The starting design is a 63-residue minibinder modelled against an HPF/RaiA family ribosome-associated protein from Xanthomonadales. Its first strand pairs with the target's first strand, and its first helix lies across the neighbouring sheet. Every structure and binding verdict here comes from computation, and none has been tested by experiment.

Target: MHVGIVGRGIALTQAINAYVQRKIAGALARHRNVLESVRMRLGDLNGPKGGRDKHCVLEVRARSLRPIVVREQHADLYAAIDRAAVRMDASLTRQRERRRSLRLRSIGVGRAD

Starting design: SESLMRFFLQFAADLYEEVKEEKDENEEFYVYTNHEEDGKILGSILKKLTKRELKEIYELVNQ

Modelled complex:
């Protein structure tokens, strides 16, 4: 599994990198056997003005699925990462179940339908 | 391998996504990958590329 992180306006400190690795390992643990790559973009949208100015874009590529992208925005960078990871887990679960159902339907029906 | 090469090209496209709307050309960019040796080399190369060069990579990756 390839992991990549790009930061803009946010230094990728050892603490942030460790947090992201723990979050990916924890939140996506049940998908571990199908994950091919995880890419995360972290940035500061508004700079010194504040507000919900941190963003996290998380892209996951998994076996037999189209890429899934989640975008989060929050005043706190760690919260943006957390929310992105939770939504990615939900999307992976939903897409894997959809893929399984389509496969079972194709086998059960054959080409006559 | 080809899957690793594709991953690094997507990394360059990610950098373009972060810089294409950026007005401050001197803003620092940081790169991490679980391929640490290659990640250091990649980061050094990406810092030398212009927005136009990054855009060309982005377009190749996303065609």

The binder's F7 and F11 rest on the sheet, while its D14, E18, E22 and E27 meet target arginines. Each variant is built on, and compared with, the best design so far. Edited residues are always the binder's, and the partners they touch are the target's.

## Variant 1

L15 grazes target V6. Y30 and Y32 pair backbones with G7 and I5, and lean on the target's I10–L12 loop and N17/Q21 respectively. Is L15N with Y30L and Y32R affinity-enhancing, affinity-reducing or affinity-neutral?

Prediction: Strongly affinity-reducing. No reliable pose emerges, perhaps because both tyrosine rings go while a hydrophobic helix position turns polar.

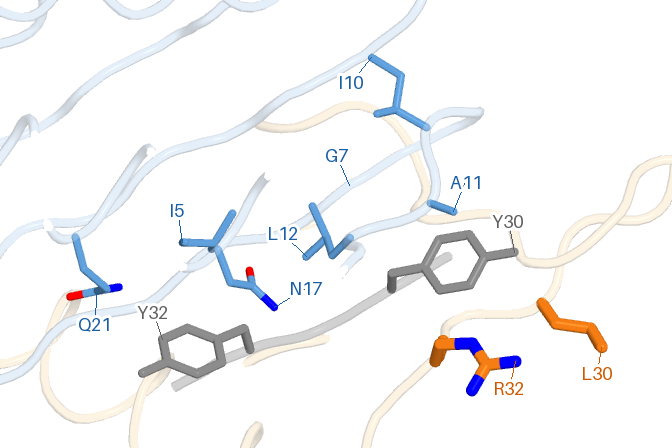
Y30L and Y32R near target I5, G7 and L12, with old side chains gray, new ones orange and target residues blue. In every panel, a dashed line is a polar contact in that particular model; a bond that most other predictions lack is treated as absent in the text.

## Variant 2

D14 forms a salt bridge with target R39, L15 brushes V6, and E27 bridges to R8. Do D14E, L15P and E27T improve binding?

Prediction: No, they make it much worse, and placement becomes uncertain. Proline may break the helix, and threonine cannot keep a salt bridge.

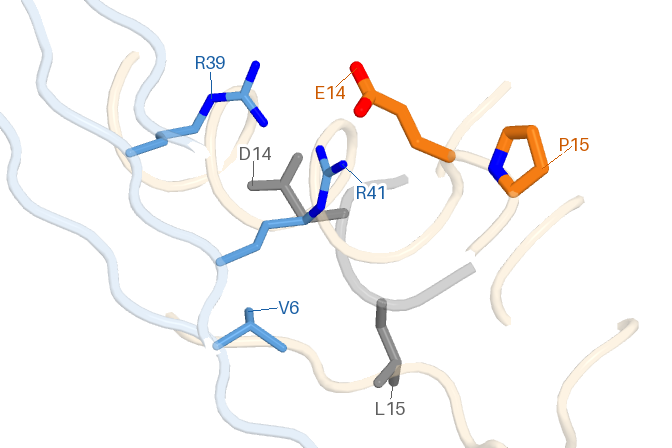
D14E and L15P with target V6, R39 and R41.

## Variant 3

L4 rests on target H2, L15 skims V6, and E22 pairs with R8. Would you call L4I, L15A and E22W a gain or a loss?

Prediction: Seemingly a heavy loss. The binder finds no settled position, possibly because tryptophan removes a charge pair and alanine leaves a gap.

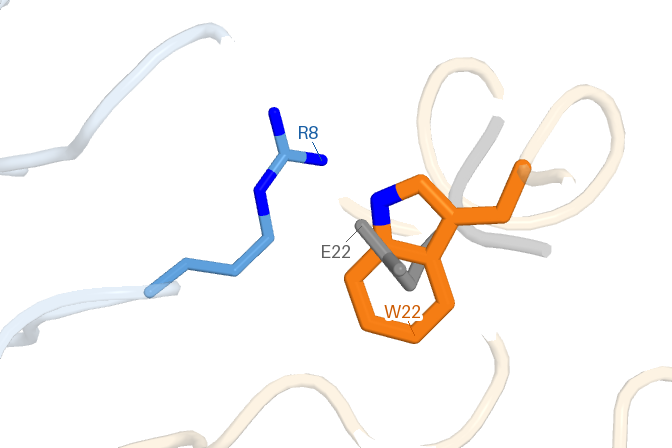
E22W with target R8.

## Variant 4

F7 covers target H2, V3, S37 and R39; E18 bridges to R8 and R41; Y32 lies on I5, N17 and Q21. How would you categorise F7Y, E18G and Y32R?

Prediction: Sharply affinity-reducing, with no dependable complex. Glycine drops the salt bridges and may loosen the helix, while arginine adds positive charge against an already basic target.

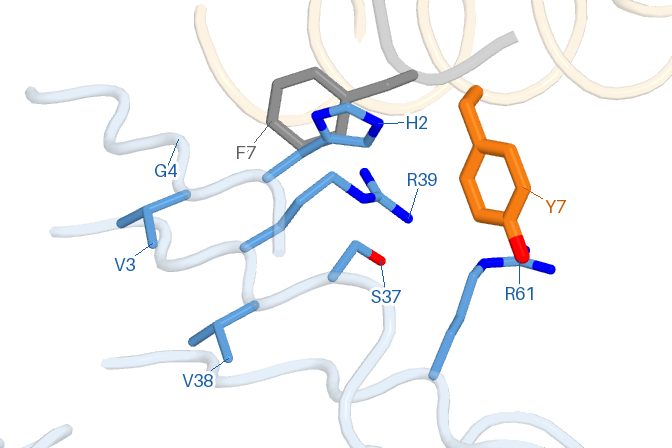
F7Y with target H2, V3, S37 and R39.

## Variant 5

E2 has no lasting contact, L15 just reaches target V6, and N34 hydrogen-bonds to the backbone of M1 and V3. Do E2P, L15I and N34Q improve binding?

Prediction: Yes, and this becomes the best design so far. P2 stays off the interface, I15 still grazes V6, and Q34 pairs backbones with M1.

The pose shifts, sliding the binder's strand so that Y30 pairs with target I5 and Y32 with V3. The binder's F11 and D14 gain packing on R39 and its E17 gains a salt bridge to R41, although Q10 and E18 lose backbone hydrogen bonds. The benefit may lie in this reseating, and no single edit can claim it. All three carry forward.

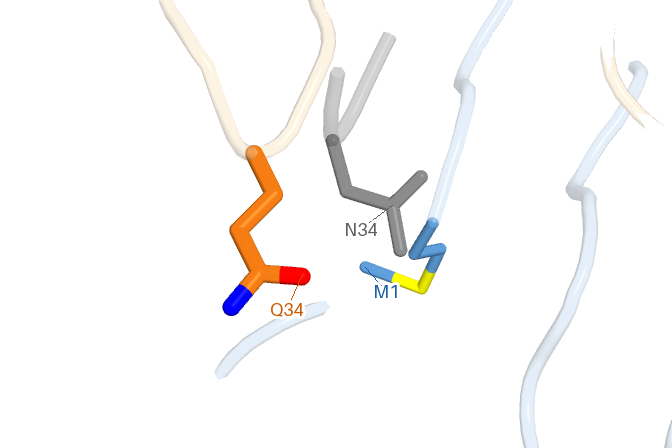
N34Q with target M1.

## Variant 6

E18 now bridges to target R41 and rests on V6 and R8. V19 brushes V6, and K20 has no steady partner. Are E18D, V19T and K20F a gain or a loss?

Prediction: Seemingly a large loss, leaving the docking unresolved. Aspartate keeps the charge but may fall short of R41, and threonine makes a nonpolar spot more polar.

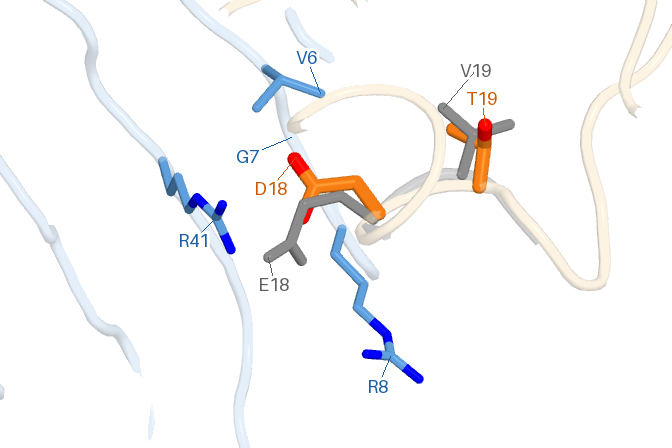
E18D and V19T with target V6, R8 and R41.

## Variant 7

L4 touches target H2, Q10 leans on R39 and hydrogen-bonds to R61, and K20 is free of the target. Which category fits L4I, Q10E and K20H?

Prediction: Markedly affinity-reducing, without a trustworthy pose. Glutamate would seem to suit those arginines, so the earlier contacts offer no clear explanation.

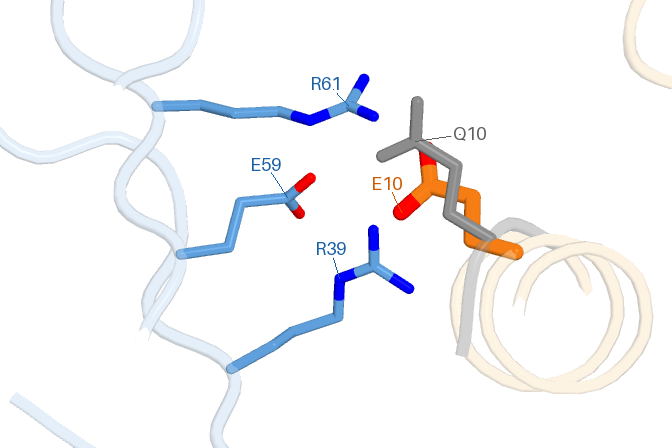
Q10E with target R39, E59 and R61.

## Variant 8

F11 lies over target G4, I5, V6 and R39, L4 meets H2, and K20 holds nothing. Do L4V, F11Y and K20R improve binding?

Prediction: No, it gets far worse, and no clear binding mode remains. A glycine leaves room for a ring to lie close to the sheet, where tyrosine's hydroxyl may be buried without a partner.

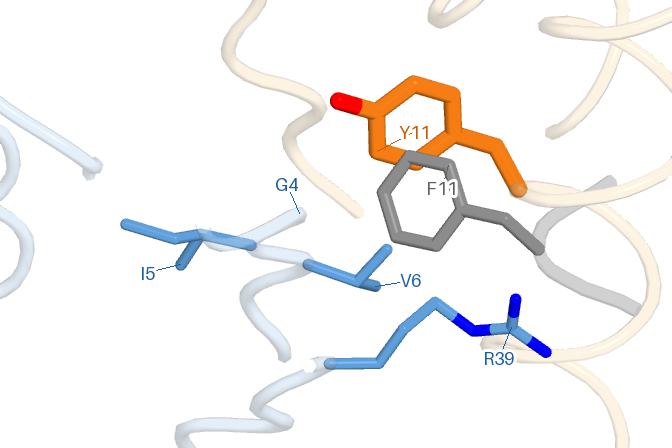
F11Y with target G4, I5, V6 and R39.

## Variant 9

R6 bridges to target E36 but sits near the like-charged R61. E17 bridges to R41, and E28 pairs backbones with G7. Gain or loss for R6E, E17N and E28N?

Prediction: Seemingly a steep loss, with the binder's position in doubt. Giving up both salt bridges may outweigh any relief near R61.

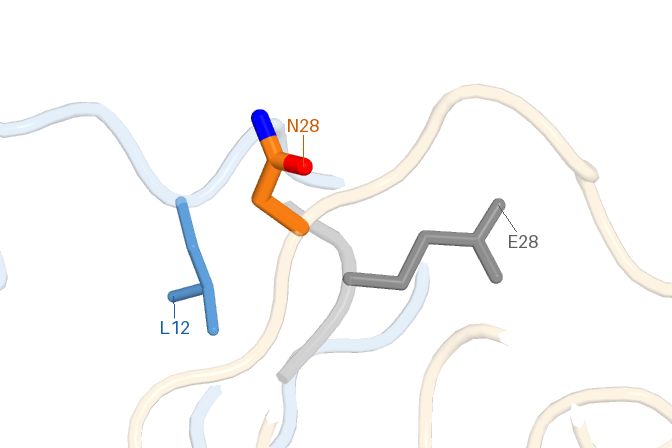
E28N with target L12.

## Variant 10

S3 grazes target H2, L4 rests against it, and V31 just reaches V3. How should we class S3K, L4R and V31A?

Prediction: Severely affinity-reducing. No convincing complex forms. Added positive charge may suit this basic target poorly, and alanine may leave the binder's strand underpacked.

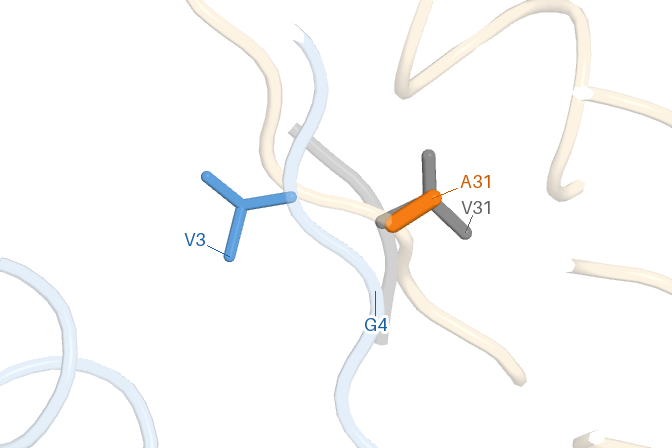
V31A with target V3 and G4.

## Variant 11

F11 covers target G4–V6, D14 bridges to R39 and R41, and E27 makes a backbone hydrogen bond with L12. Do F11L, D14S and E27K help binding?

Prediction: No, they harm it greatly, and the pose is no longer reliable. Losing both a flat ring and an acid between arginines is a plausible cause.

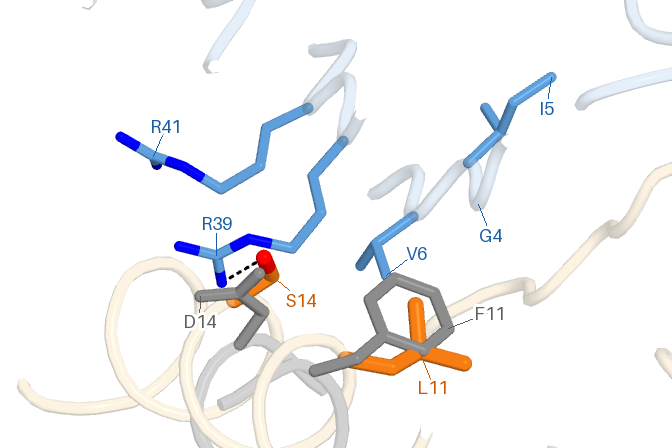
F11L and D14S with target G4–V6, R39 and R41.

## Variant 12

R6 and E17 form salt bridges with target E36 and R41 respectively, and T33 leans on H2. In your view, are R6K, E17M and T33P a gain or a loss?

Prediction: Seemingly a major loss, with no firm placement. Proline lacks a backbone NH and may distort the pairing strand, while methionine cannot form a salt bridge.

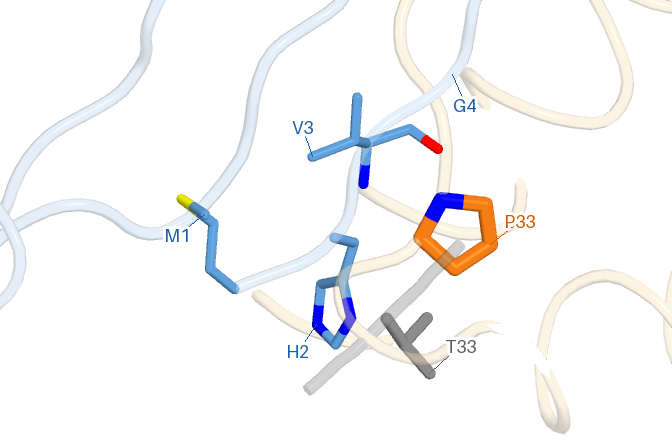
T33P with target M1, H2, V3 and G4.

## Variant 13

R6 pairs with target E36, Q10 hydrogen-bonds to R61, and V31 skims V3. Where do R6K, Q10H and V31I fall: enhancing, reducing or neutral?

Prediction: Strongly affinity-reducing, and the docking is uncertain. Lysine and histidine may miss the old polar partners, though the contacts do little to explain so large a drop.

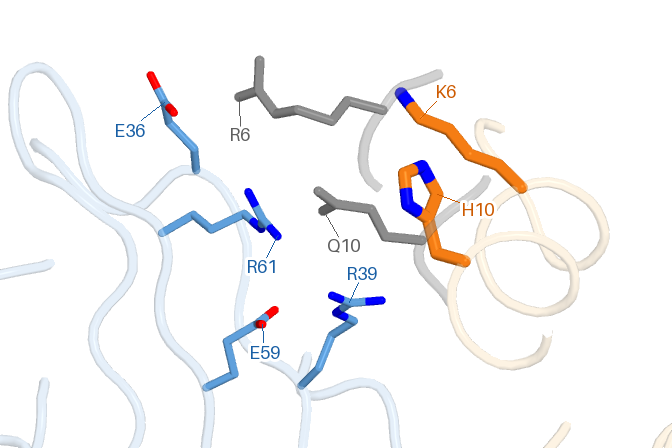
Q10H and R6K with target E36, R39, E59 and R61.

## Variant 14

F7 spans target H2–G4, S37 and R39, V19 brushes V6, and E27 bonds to the backbone of L12. Is binding improved by F7L, V19I and E27K?

Prediction: No, it is much worse, with no credible pose. Leucine probably covers less of the sheet, and lysine may be unwelcome near target R8.

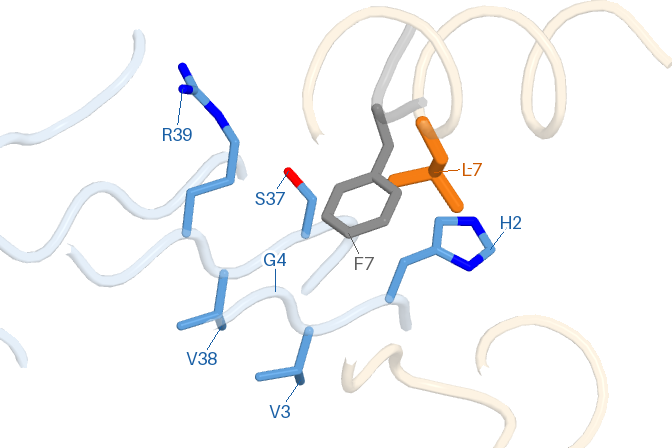
F7L with target H2, V3, S37 and R39.

## Variant 15

R6 bridges to target E36, while F7 and F11 together cover H2–V6 and R39. Would R6W, F7Y and F11K be a gain or a loss?

Prediction: Seemingly a serious loss, as the binder fails to settle. Lysine would put a positive charge on a nonpolar patch beside R39, which is a likely contributor.

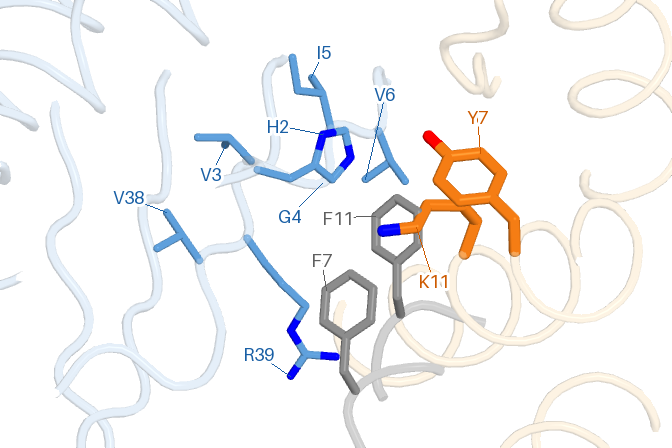
F11K and F7Y with target H2–V6 and R39.

## Variant 16

F29 rests on target V6, V31 grazes V3, and R52, in the second helix, has no steady contact. What category would you give F29Y, V31I and R52K?

Prediction: Sharply affinity-reducing, with no assured placement. These edits are conservative and the contacts leave the result unexplained, although a hydroxyl near V6 could be costly.

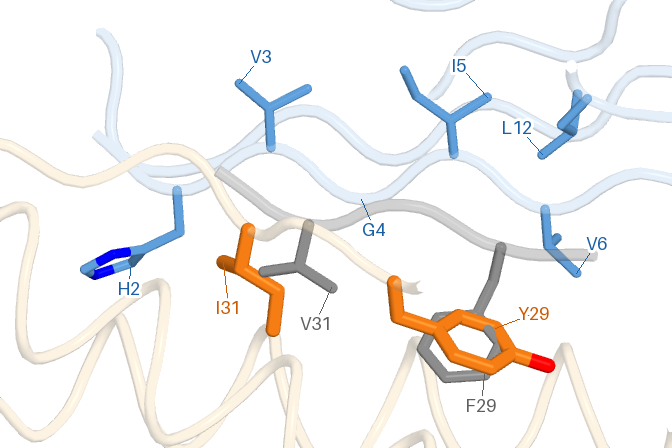
F29Y and V31I with target V3, V6 and L12.

## Variant 17

Y30 pairs backbones with target I5 and leans on N17 and Q21. V31 skims V3, while Y32 pairs with V3 and touches Q21. Do Y30D, V31I and Y32L improve binding?

Prediction: Yes, greatly, giving a new best design so far. The strand returns to its starting register. D30 pairs with target G7 and hydrogen-bonds to the backbone of L12, I31 packs against V6, and L32 pairs with I5 while resting on I5 and N17.

Elsewhere, the binder's I15 settles onto V6, and its E22 and E27 regain salt bridges to R8. Its L4 loses packing on H2, and R6 leaves both target E36 and R61. Aspartate plausibly suits the loop's backbone NH groups, and the aliphatic side chains suit I5 and V6. V31I also appears in two losing variants, so its value may depend on its neighbours. The three edits carry forward together.

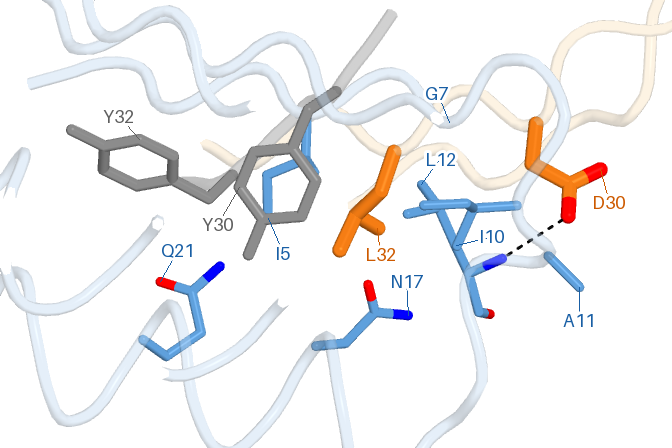
Y30D and Y32L with target I5, G7, L12 and N17.

## Variant 18

F11 covers target G4–V6 and R39, I15 rests on V6, and E22 bridges to R8. Are F11E, I15F and E22Y a gain or a loss?

Prediction: Seemingly a large loss, with no dependable pose. Glutamate probably fits the nonpolar patch badly, phenylalanine may crowd V6, and tyrosine gives up a charge pair.

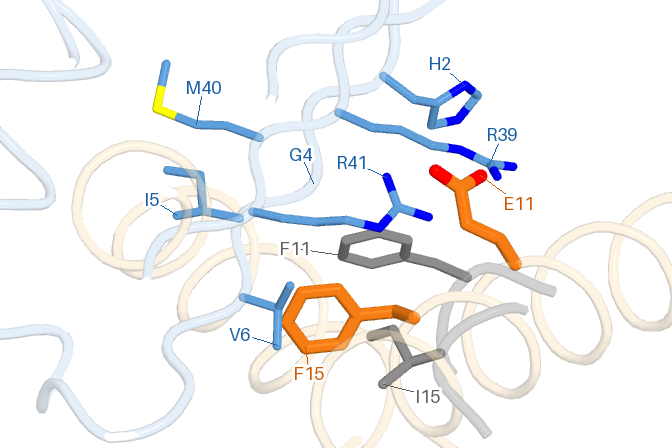
F11E and I15F with target G4–V6 and R39.

## Variant 19

L4 only grazes target H2, E27 bridges to R8, and L32 lies on I5 and N17. How would you categorise L4H, E27D and L32E?

Prediction: Heavily affinity-reducing, and the complex loses definition. Glutamate may be ill-suited to covering I5, and the shorter aspartate may not reach R8.

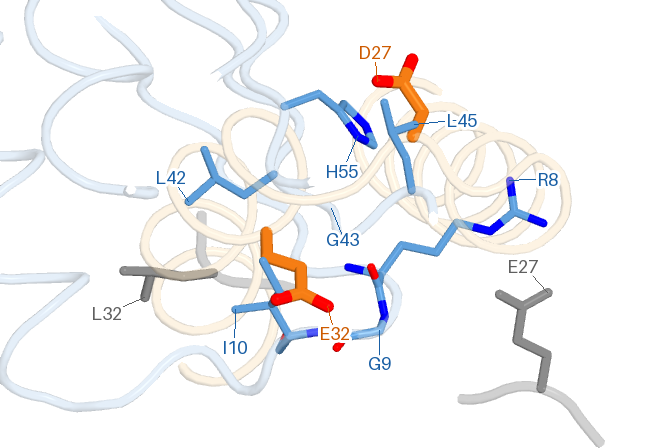
L32E and E27D with target R8, G9 and I10.

## What the target wants

The best design overall is variant 17, which carries E2P, L15I, Y30D, V31I, Y32L and N34Q. Its modelled interface is confident, and it is predicted to bind far better than the start.

Final design: SPSLMRFFLQFAADIYEEVKEEKDENEEFDILTQHEEDGKILGSILKKLTKRELKEIYELVNQ

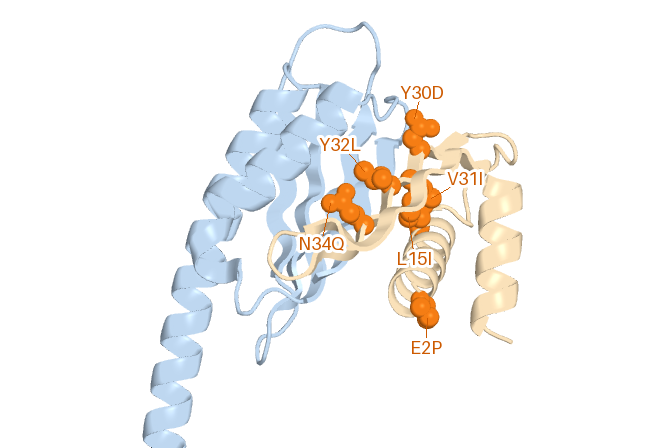
The final complex, with the target pale blue, the binder pale orange and side chains changed from the start as orange spheres.

The predictions favor an unbroken binder strand along the target's edge, with binder D30, L32, Q34 and E36 pairing backbones with target G7, I5, V3 and M1. They favor aspartate at 30 beside target L12, leucine at 32 over I5, and glutamine at 34 hydrogen-bonding to Q21.

On the sheet, they favor phenylalanines at binder positions 7 and 11 over target H2–V6 and R39, with I15, F29 and I31 gathered around target V6. At the rim they favor acids: binder D14 for target R39, E18 for R41, and E22 and E27 for R8.

Because edits always come in groups, the cautions are inferences. The predictions argue against proline within the helix or strand, charge at binder positions 11 or 32, replacing the interface phenylalanines even with tyrosine, and removing or shortening the acids that face the target's arginines.